# Reading the interface between a minibinder and a cyanobacterial thioredoxin-domain protein

The target was a thioredoxin domain-containing protein from Cyanobacteriota, and the sequence used may represent a single domain of it.

Target sequence: MDSPLIGQYAPDFELPGADGAIHHLARYLEQHRAIVVVFICNHCPYVKLYLDRLKQLQTELQSQGVAVIGINPNDEKQFPEDSYENMLTFAAEHQLNFLYLRDMNQDVAQSFKAEKTPHAFLLNREGIVQYAGAIDDNEDSTAVKVPYLKNAIAALLNQAAIAPVSTAPVGCSIKWRN

The starting design was a 77-residue minibinder that met the target through two helices and a short N-terminal loop.

Starting sequence: MGSPEEDRLEMAAMRMMVEIRARINELQARGGDSGADQEEIRQLEEEREEYLDYLIEKFRQRFRRRQRYLRRRRRRQ

Structure prediction before any mutation:
Amino acid sequence: MDSPLIGQYAPDFELPGADGAIHHLARYLEQHRAIVVVFICNHCPYVKLYLDRLKQLQTELQSQGVAVIGINPNDEKQFPEDSYENMLTFAAEHQLNFLYLRDMNQDVAQSFKAEKTPHAFLLNREGIVQYAGAIDDNEDSTAVKVPYLKNAIAALLNQAAIAPVSTAPVGCSIKWRN
Amino acid sequence: MGSPEEDRLEMAAMRMMVEIRARINELQARGGDSGADQEEIRQLEEEREEYLDYLIEKFRQRFRRRQRYLRRRRRRQ
């Protein structure tokens, strides 16, 4: 079943980043052709397997007017590693080249209907969700056959149809409060 | 969109949480065995939770303001 957000406006957000500033989605939409919002965390093995691929994606796409925004929604009481202060350490340790924001009250993750880390959402410049799901079809970067997210971005930038518009995310379940 | 003053206060609270964690880590690295160290760690954890609760409420308020704004804009279209 496709994500219910396909073809809908993405939720807006203002969130604190690991860079020490507060960031607003609407400002990024004004400045870019597309935005990738990806839910991640500091301790998930799936996220760690995808970090280099996300960094490479940002490197390849920034000249094309596309930015990656990572969001950590996990409950830090269950997983202290997901605290804001540990995001600072994580961003420095992994030399992240994309924004990494903290959704500590989880309203943003709930509004996106996010389920996993990683879980990606591709937004066009109007803020409409064009793709939702997995980054690609394999945790092993050497065995990827279909780079779902990259294909969706290329289709969007070339005004071509995106297919598939949705895939099942594969990752750790988001750690919800309660 | 939050005001510059609102941003400043919230980021100051975020920085306080970072400094509190650094102090707790320092106390734990030297053993943290004394009753005084354990009490200081306990007080620091309580203080951090107060900042966290404040920030959770502030970012919830930002989210609610933004959703009300978007709902009003979409209704007018």
């Amino acid at each position: 079943m496709d994500s219910p957000l396909i073809g809908q406006y993405a939720p807006d957000f203002e969130l604190p980043g690991a860079d020490g500033a507060i960031h607003h989605l609407a400002r990024y939409l004004e400045q870019h052709r597309a935005i990738v919002v990806v839910f991640i965390c500091n301790h998930c093995p799936y996220v760690k397997l995808y970090l280099d691929r996300l960094k490479q994606l940002q490197t390849e796409l920034q000249s094309q007017g596309v930015a990656v925004i990572g969001i950590n929604p996990n409950d830090e009481k269950q997983f202290p590693e997901d605290s804001y202060e540990n995001m600072l350490t994580f961003a420095a340790e992994h030399q992240l080249n994309f924004l990494y924001l903290r959704d500590m009250n989880q309203d943003v993750a709930q509004s996106f209907k996010a389920e996993k880390t990683p879980h990606a959402f591709l937004l066009n410049r109007e803020g409409i969700v064009q793709y939702a799901g997995a980054i690609d079809d394999n945790e092993d970067s050497t065995a990827v056959k279909v780079p779902y997210l990259k294909n969706a971005i290329a289709a969007l930038l070339n005004q071509a149809a995106i297919a598939p518009v949705s895939t099942a995310p594969v990752g750790c379940s988001i750690k919800w409060r309660n | 969109m939050g005001s510059p003053e609102e941003d400043r206060l919230e980021m100051a609270a975020m920085r306080m949480m970072v400094e509190i964690r650094a102090r707790i880590n320092e106390l734990q690295a030297r053993g943290g065995d004394s009753g005084a160290d354990q009490e200081e760690i306990r007080q620091l954890e309580e203080e951090r939770e107060e900042y966290l609760d404040y920030l959770i409420e502030k970012f919830r308020q930002r989210f609610r303001r933004r959703q009300r704004y978007l709902r009003r804009r979409r209704r007018r279209q």

The site on the target combined strands, loops and helices. It offered nonpolar surface at P16, I22, Y84 and M104, along with acidic side chains at D12, E14, E76, E85 and D107.

All structures and binding effects described here were computed, not measured. Each design was made from, and compared with, the best one so far, called the reference.

## 1. G2L

G2L, in the binder's N-terminal loop, ranked worse than the starting design. Glycine had made a backbone hydrogen bond to target E14, whereas leucine only grazed that residue, and binder M1 lost its packing against target R27. A bulky, nonpolar side chain may have made it harder for the loop to lie against the target.

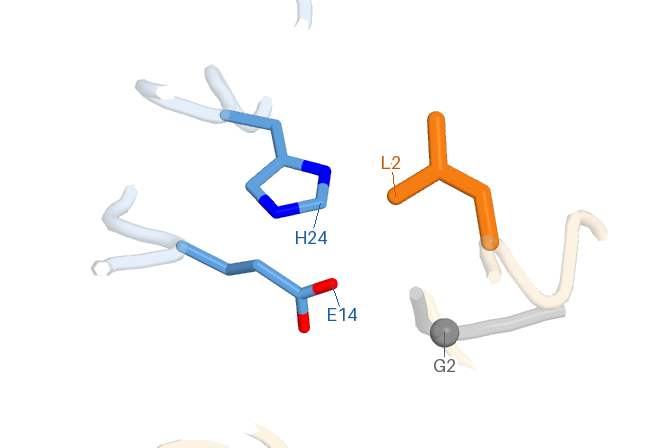
G2L near target E14 and H24, with the old side chain in gray, the new one in orange and target residues in blue. The close-ups each come from a single predicted structure, whose polar contacts are dashed; the text goes by what most predictions agree on, which may be fewer bonds.

## 2. R62Y

R62Y, on the binder's second helix, ranked far worse. Arginine had formed a salt bridge with target E14, and the tyrosine variant could not be placed on the target with confidence. Tyrosine has neither arginine's positive charge nor its flexibility, so losing that ion pair was a plausible cause.

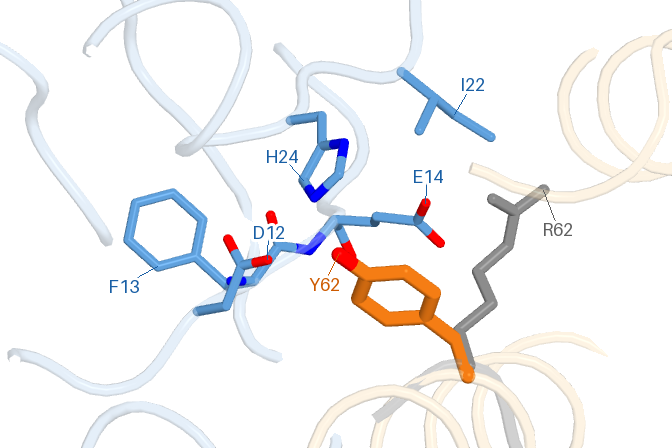
R62Y laid onto the earlier design's pose, with target D12, F13, E14, I22 and H24.

## 3. G2A

With G2A, the binder was expected to be weaker. Glycine's backbone hydrogen bond to target E14 could not be checked in the variant, which had no reliable pose. Alanine adds just a methyl group, so bulk alone seemed an incomplete explanation for this position's sensitivity.

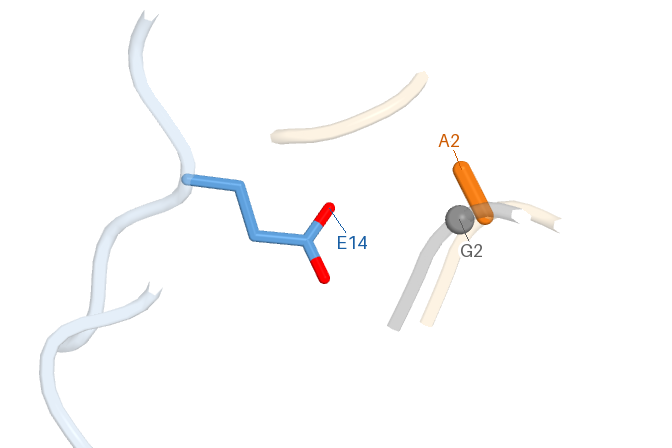
G2A beside target E14.

## 4. M17H

M17H, on the first helix, ranked worse. Methionine had made only glancing contact with target E85, and the histidine variant's placement was uncertain. So faint a contact did not explain the decline, and the starting design remained the reference.

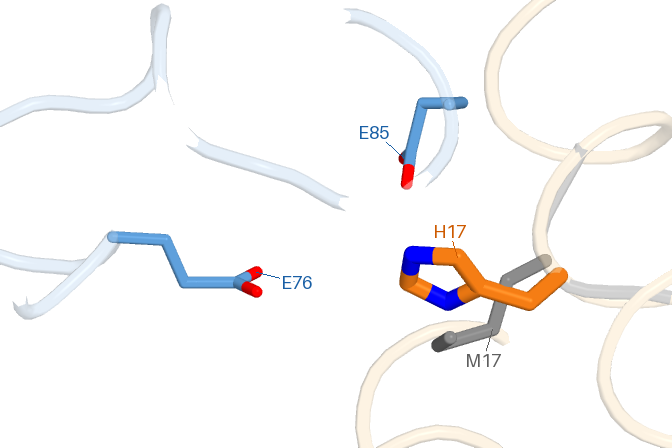
M17H superimposed on the earlier design's pose, with target E76 and E85.

## 5. L52M

The modelled interface improved with L52M, on the second helix. Leucine had packed against target E76, and methionine kept that contact while also reaching target M104. Its longer, unbranched side chain probably suited the span between them. Although binder R66 stopped packing against target D12, L52M was carried forward into the new reference.

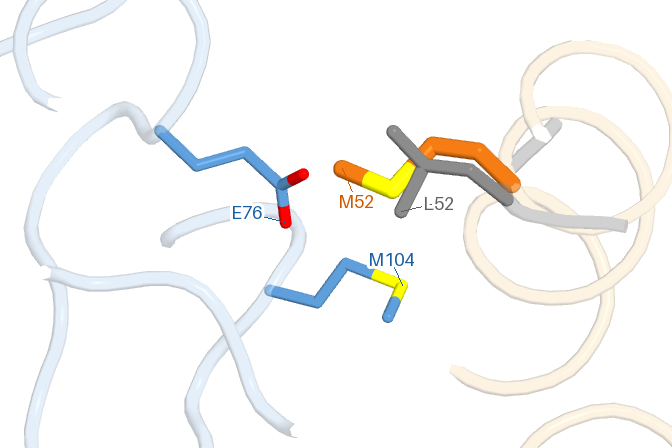
L52M with target E76 and M104.

## 6. F59V

F59V, also on the second helix, ranked far worse. The phenylalanine had rested against target E14, L15, P16 and I22, and with valine no dependable pose emerged. Valine is hydrophobic too, but it was probably too short to cover the surface that the ring had occupied.

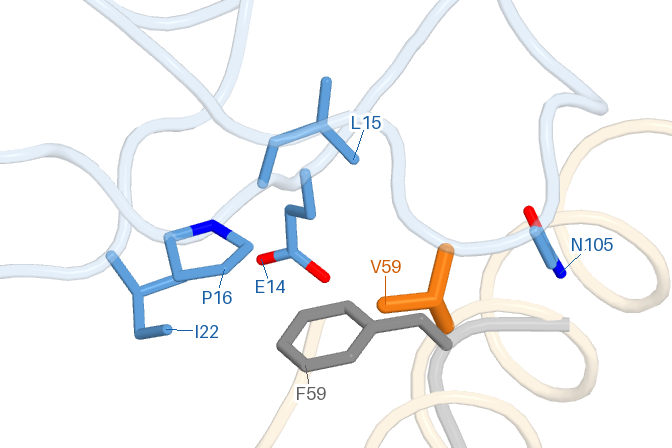
F59V with target E14, L15, P16, I22 and N105.

## 7. R66N

R66N, farther along the second helix, was expected to give a stronger binder. In the reference, arginine formed a salt bridge with target D12 and packed against target E14. Asparagine gave up the salt bridge, but packed against D12 and E14 and hydrogen-bonded to E14.

A short, neutral amide may have fitted this spot more snugly than a long, charged side chain, even beside acidic residues. R66N joined L52M in the reference.

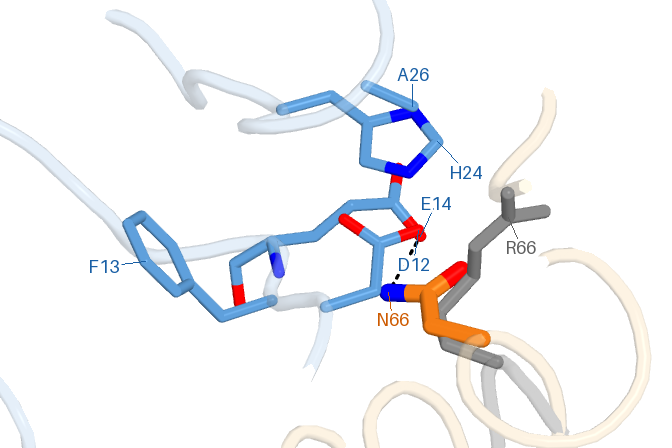
R66N with target D12, F13, E14, H24 and A26.

## 8. G2F

G2F was predicted to hurt binding. Phenylalanine packed against target H24 and R27, but the loop's backbone hydrogen bond to target E14 disappeared, as did binder M1's contacts with H24 and R27. The ring appeared to take over its neighbor's role, adding little to make up for the missing hydrogen bond.

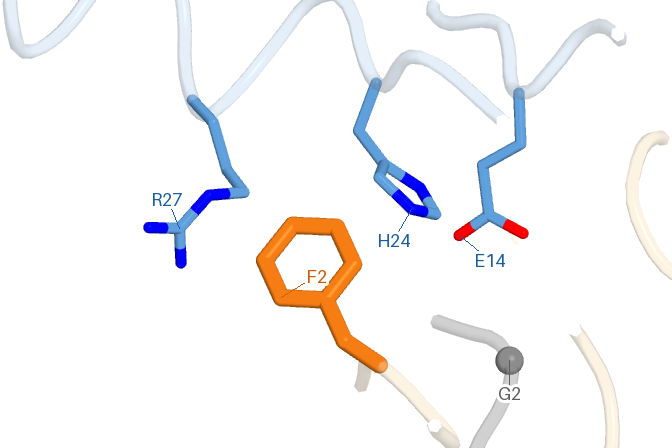
G2F with target E14, H24 and R27.

## 9. Y69N

Y69N, on the second helix, ranked about level with the reference. Neither tyrosine nor asparagine touched the target consistently. Elsewhere, binder R65 gained a salt bridge with target E14 and binder Q77 a hydrogen bond to target Y9, while binder M1 lost contact with target H24. These shifts brought no net benefit, and the substitution was not kept.

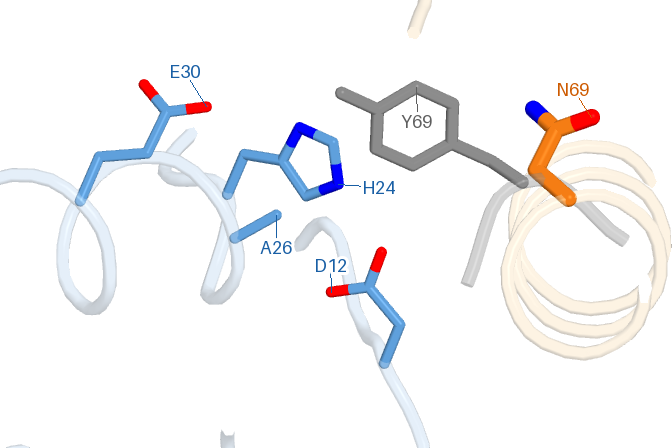
Y69N with target D12, H24, A26 and E30.

## 10. L55A

The modelled interface deteriorated sharply with L55A, on the second helix. Leucine had packed against target M104, whereas the variant adopted a different pose, with alanine against target P45. That contact reflected a repositioned binder. Trimming leucine to a methyl group probably removed packing that had helped hold the original arrangement.

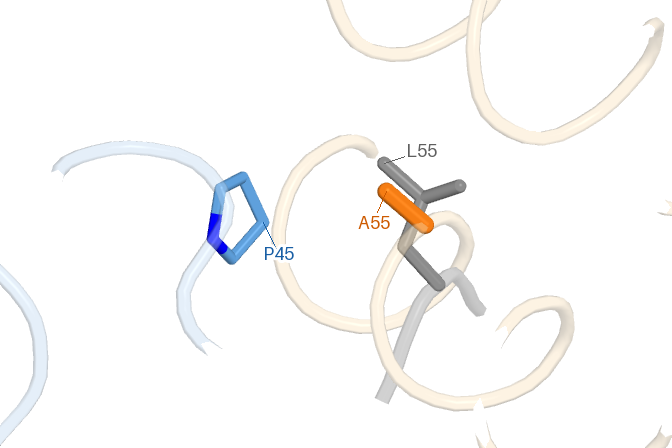
L55A with target P45, showing the old binder laid onto the new pose.

## 11. Q67L

Q67L, on the second helix, ranked far below the reference. Glutamine had hydrogen-bonded to the backbone of target D12, and the leucine variant's position on the target was unresolved. Leucine's side chain cannot form hydrogen bonds, so it may have left that backbone group without a partner.

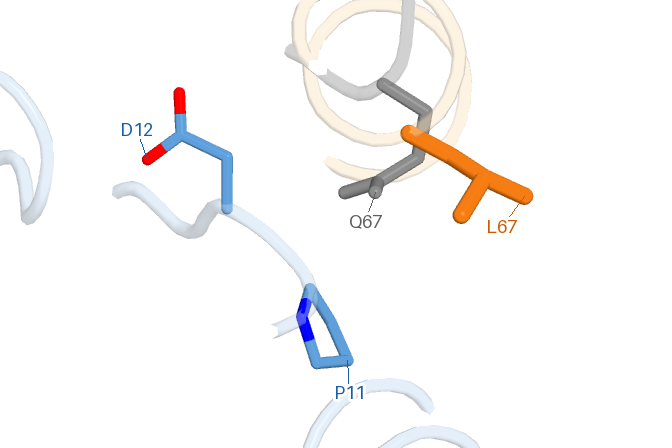
Q67L with target P11 and D12.

## 12. G2V

G2V was expected to make a much weaker binder. Where glycine had hydrogen-bonded through its backbone to target E14, valine yielded no trustworthy pose. Valine branches right next to the backbone and may have restricted the loop's shape, while offering nothing polar to the glutamate.

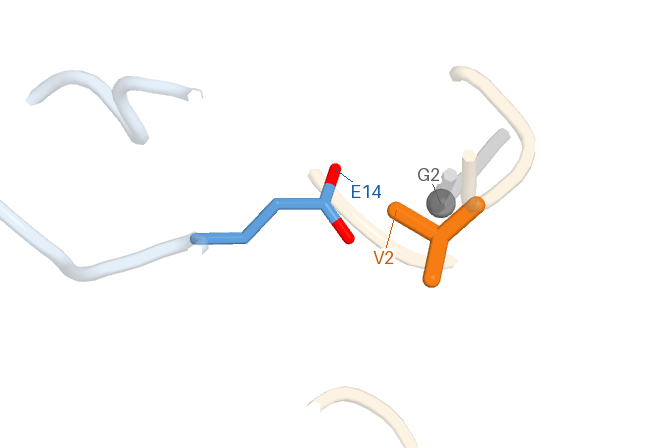
G2V beside target E14.

## 13. R48K

R48K, on the second helix, ranked worse. Arginine had formed salt bridges with target E76 and E85, and lysine did the same, so the contacts did not account for the difference. One possibility is that arginine's broad guanidinium group spanned the carboxylates with better geometry than lysine's compact amine.

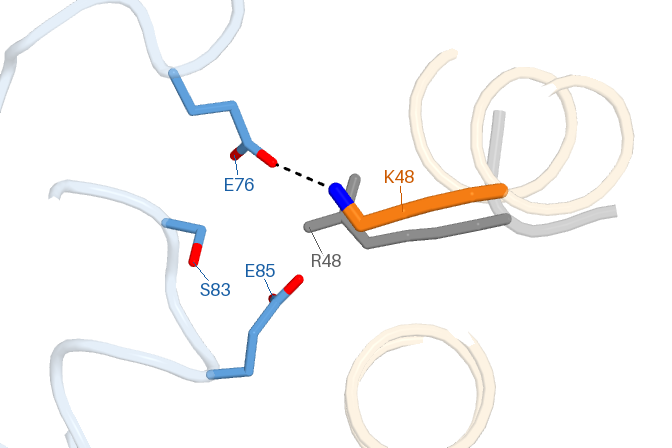
R48K with target E76, S83 and E85.

## 14. F59L

With F59L, the modelled interface deteriorated greatly. Leucine retained packing against target P16 but lost phenylalanine's contacts with target E14, L15 and I22. Together with the valine result, this suggested that the patch needed a broad side chain, and that hydrophobicity alone was insufficient.

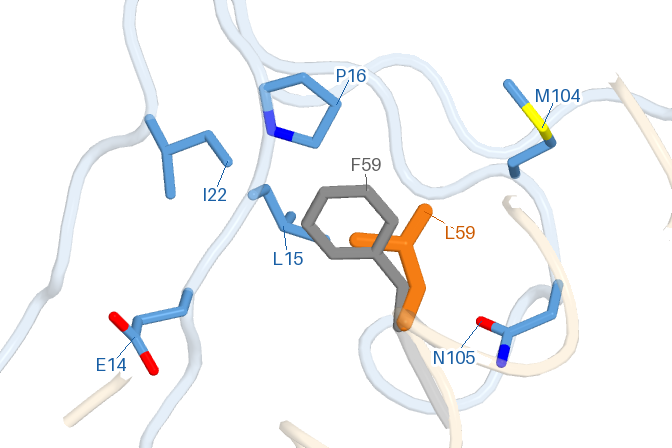
F59L with target E14, L15, P16, I22, M104 and N105.

## 15. E10A

E10A, on the first helix, was predicted to help binding. Glutamate and alanine alike only brushed target I22. Elsewhere, binder F63 gained packing against target P11, while binder F59 lost its contact with target L15.

These small changes did not clearly explain the gain. Alanine favors helices, and removing a negative charge may have suited an acid-rich site, but both ideas remained inferences. E10A was added to the reference.

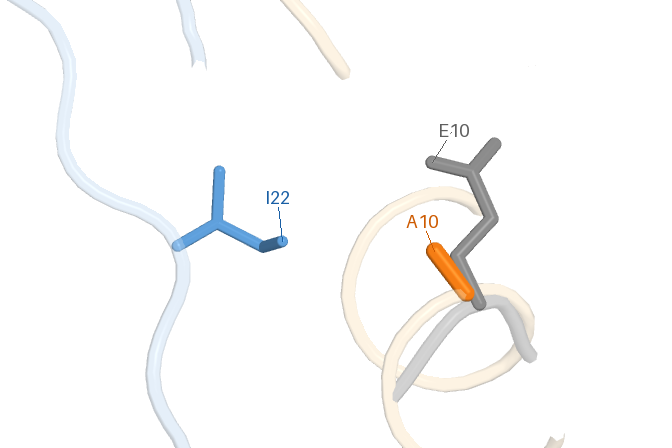
E10A beside target I22.

## 16. R73E

R73E, near the end of the second helix, left the ranking essentially unchanged. Neither arginine nor glutamate made a lasting contact with the target, which probably explained why even a charge reversal mattered so little. The reference kept its arginine.

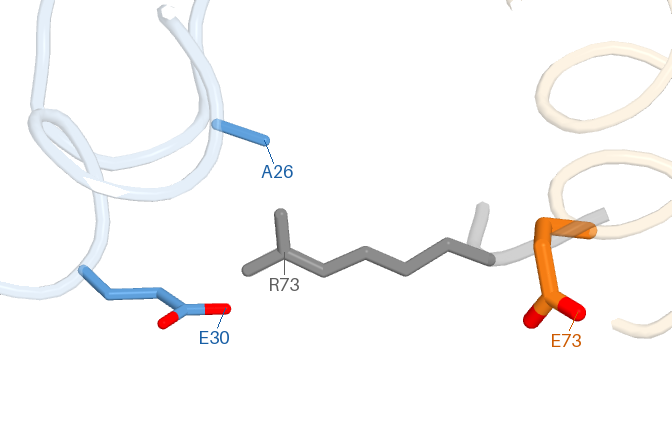
R73E with target A26 and E30.

## 17. G2S

G2S ranked about the same as the reference. Serine preserved the backbone hydrogen bond to target E14 and added a side-chain hydrogen bond to it. Its hydroxyl may have offset the cost of placing a side chain here, something alanine, valine, leucine and phenylalanine could not do. With no clear gain, glycine stayed.

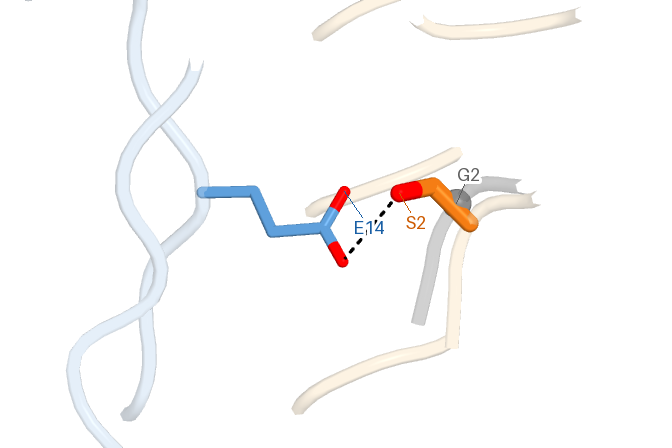
G2S beside target E14.

## The final design

The best design overall carried E10A + L52M + R66N. It ranked far better than the start, and its interface was predicted with confidence.

Final sequence: MGSPEEDRLAMAAMRMMVEIRARINELQARGGDSGADQEEIRQLEEEREEYMDYLIEKFRQRFRRNQRYLRRRRRRQ

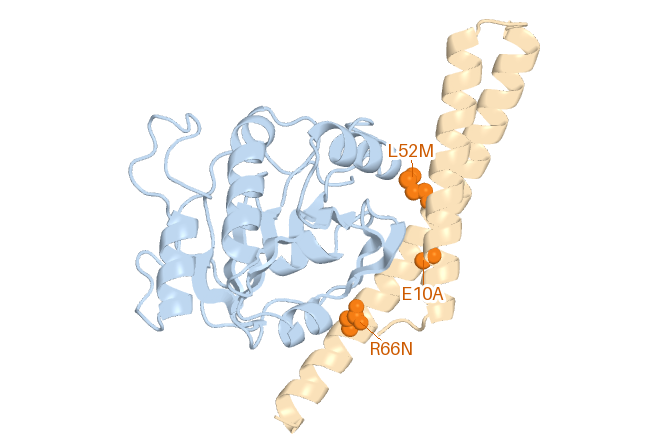
The whole final complex, with the target in pale blue, the binder in pale orange and the side chains that differ from the start as orange spheres.

## What this target wants from a binder

The predictions favored substantial nonpolar side chains at the center of the interface. Binder position 59 did best with phenylalanine, spread over target E14, P16 and I22. Around target M104, leucine at 55 and methionine at 52 were preferred. Binder M11, M14, V18, I56 and F63 supplied further packing, although their alternatives went untested.

Around that center, the predictions favored specific polar partners: arginine at binder position 62 for target E14, arginine at 48 for target E76 and E85, and glutamine at 67 for the backbone of target D12. Opposite charge was not always the better choice, since asparagine outranked arginine at 66. The binder's N-terminal loop was best served by glycine or serine at 2, preserving its backbone hydrogen bond to target E14. Alanine was favored over glutamate at 10, while 69 and 73 tolerated the substitutions tried.

On this computed evidence, the things to avoid were shrinking binder F59 or L55, replacing R62 or Q67 with side chains unable to keep their polar contacts, and putting a nonpolar side chain at 2. Lysine at 48 and histidine at 17 were also disfavored, for reasons the contacts left unclear.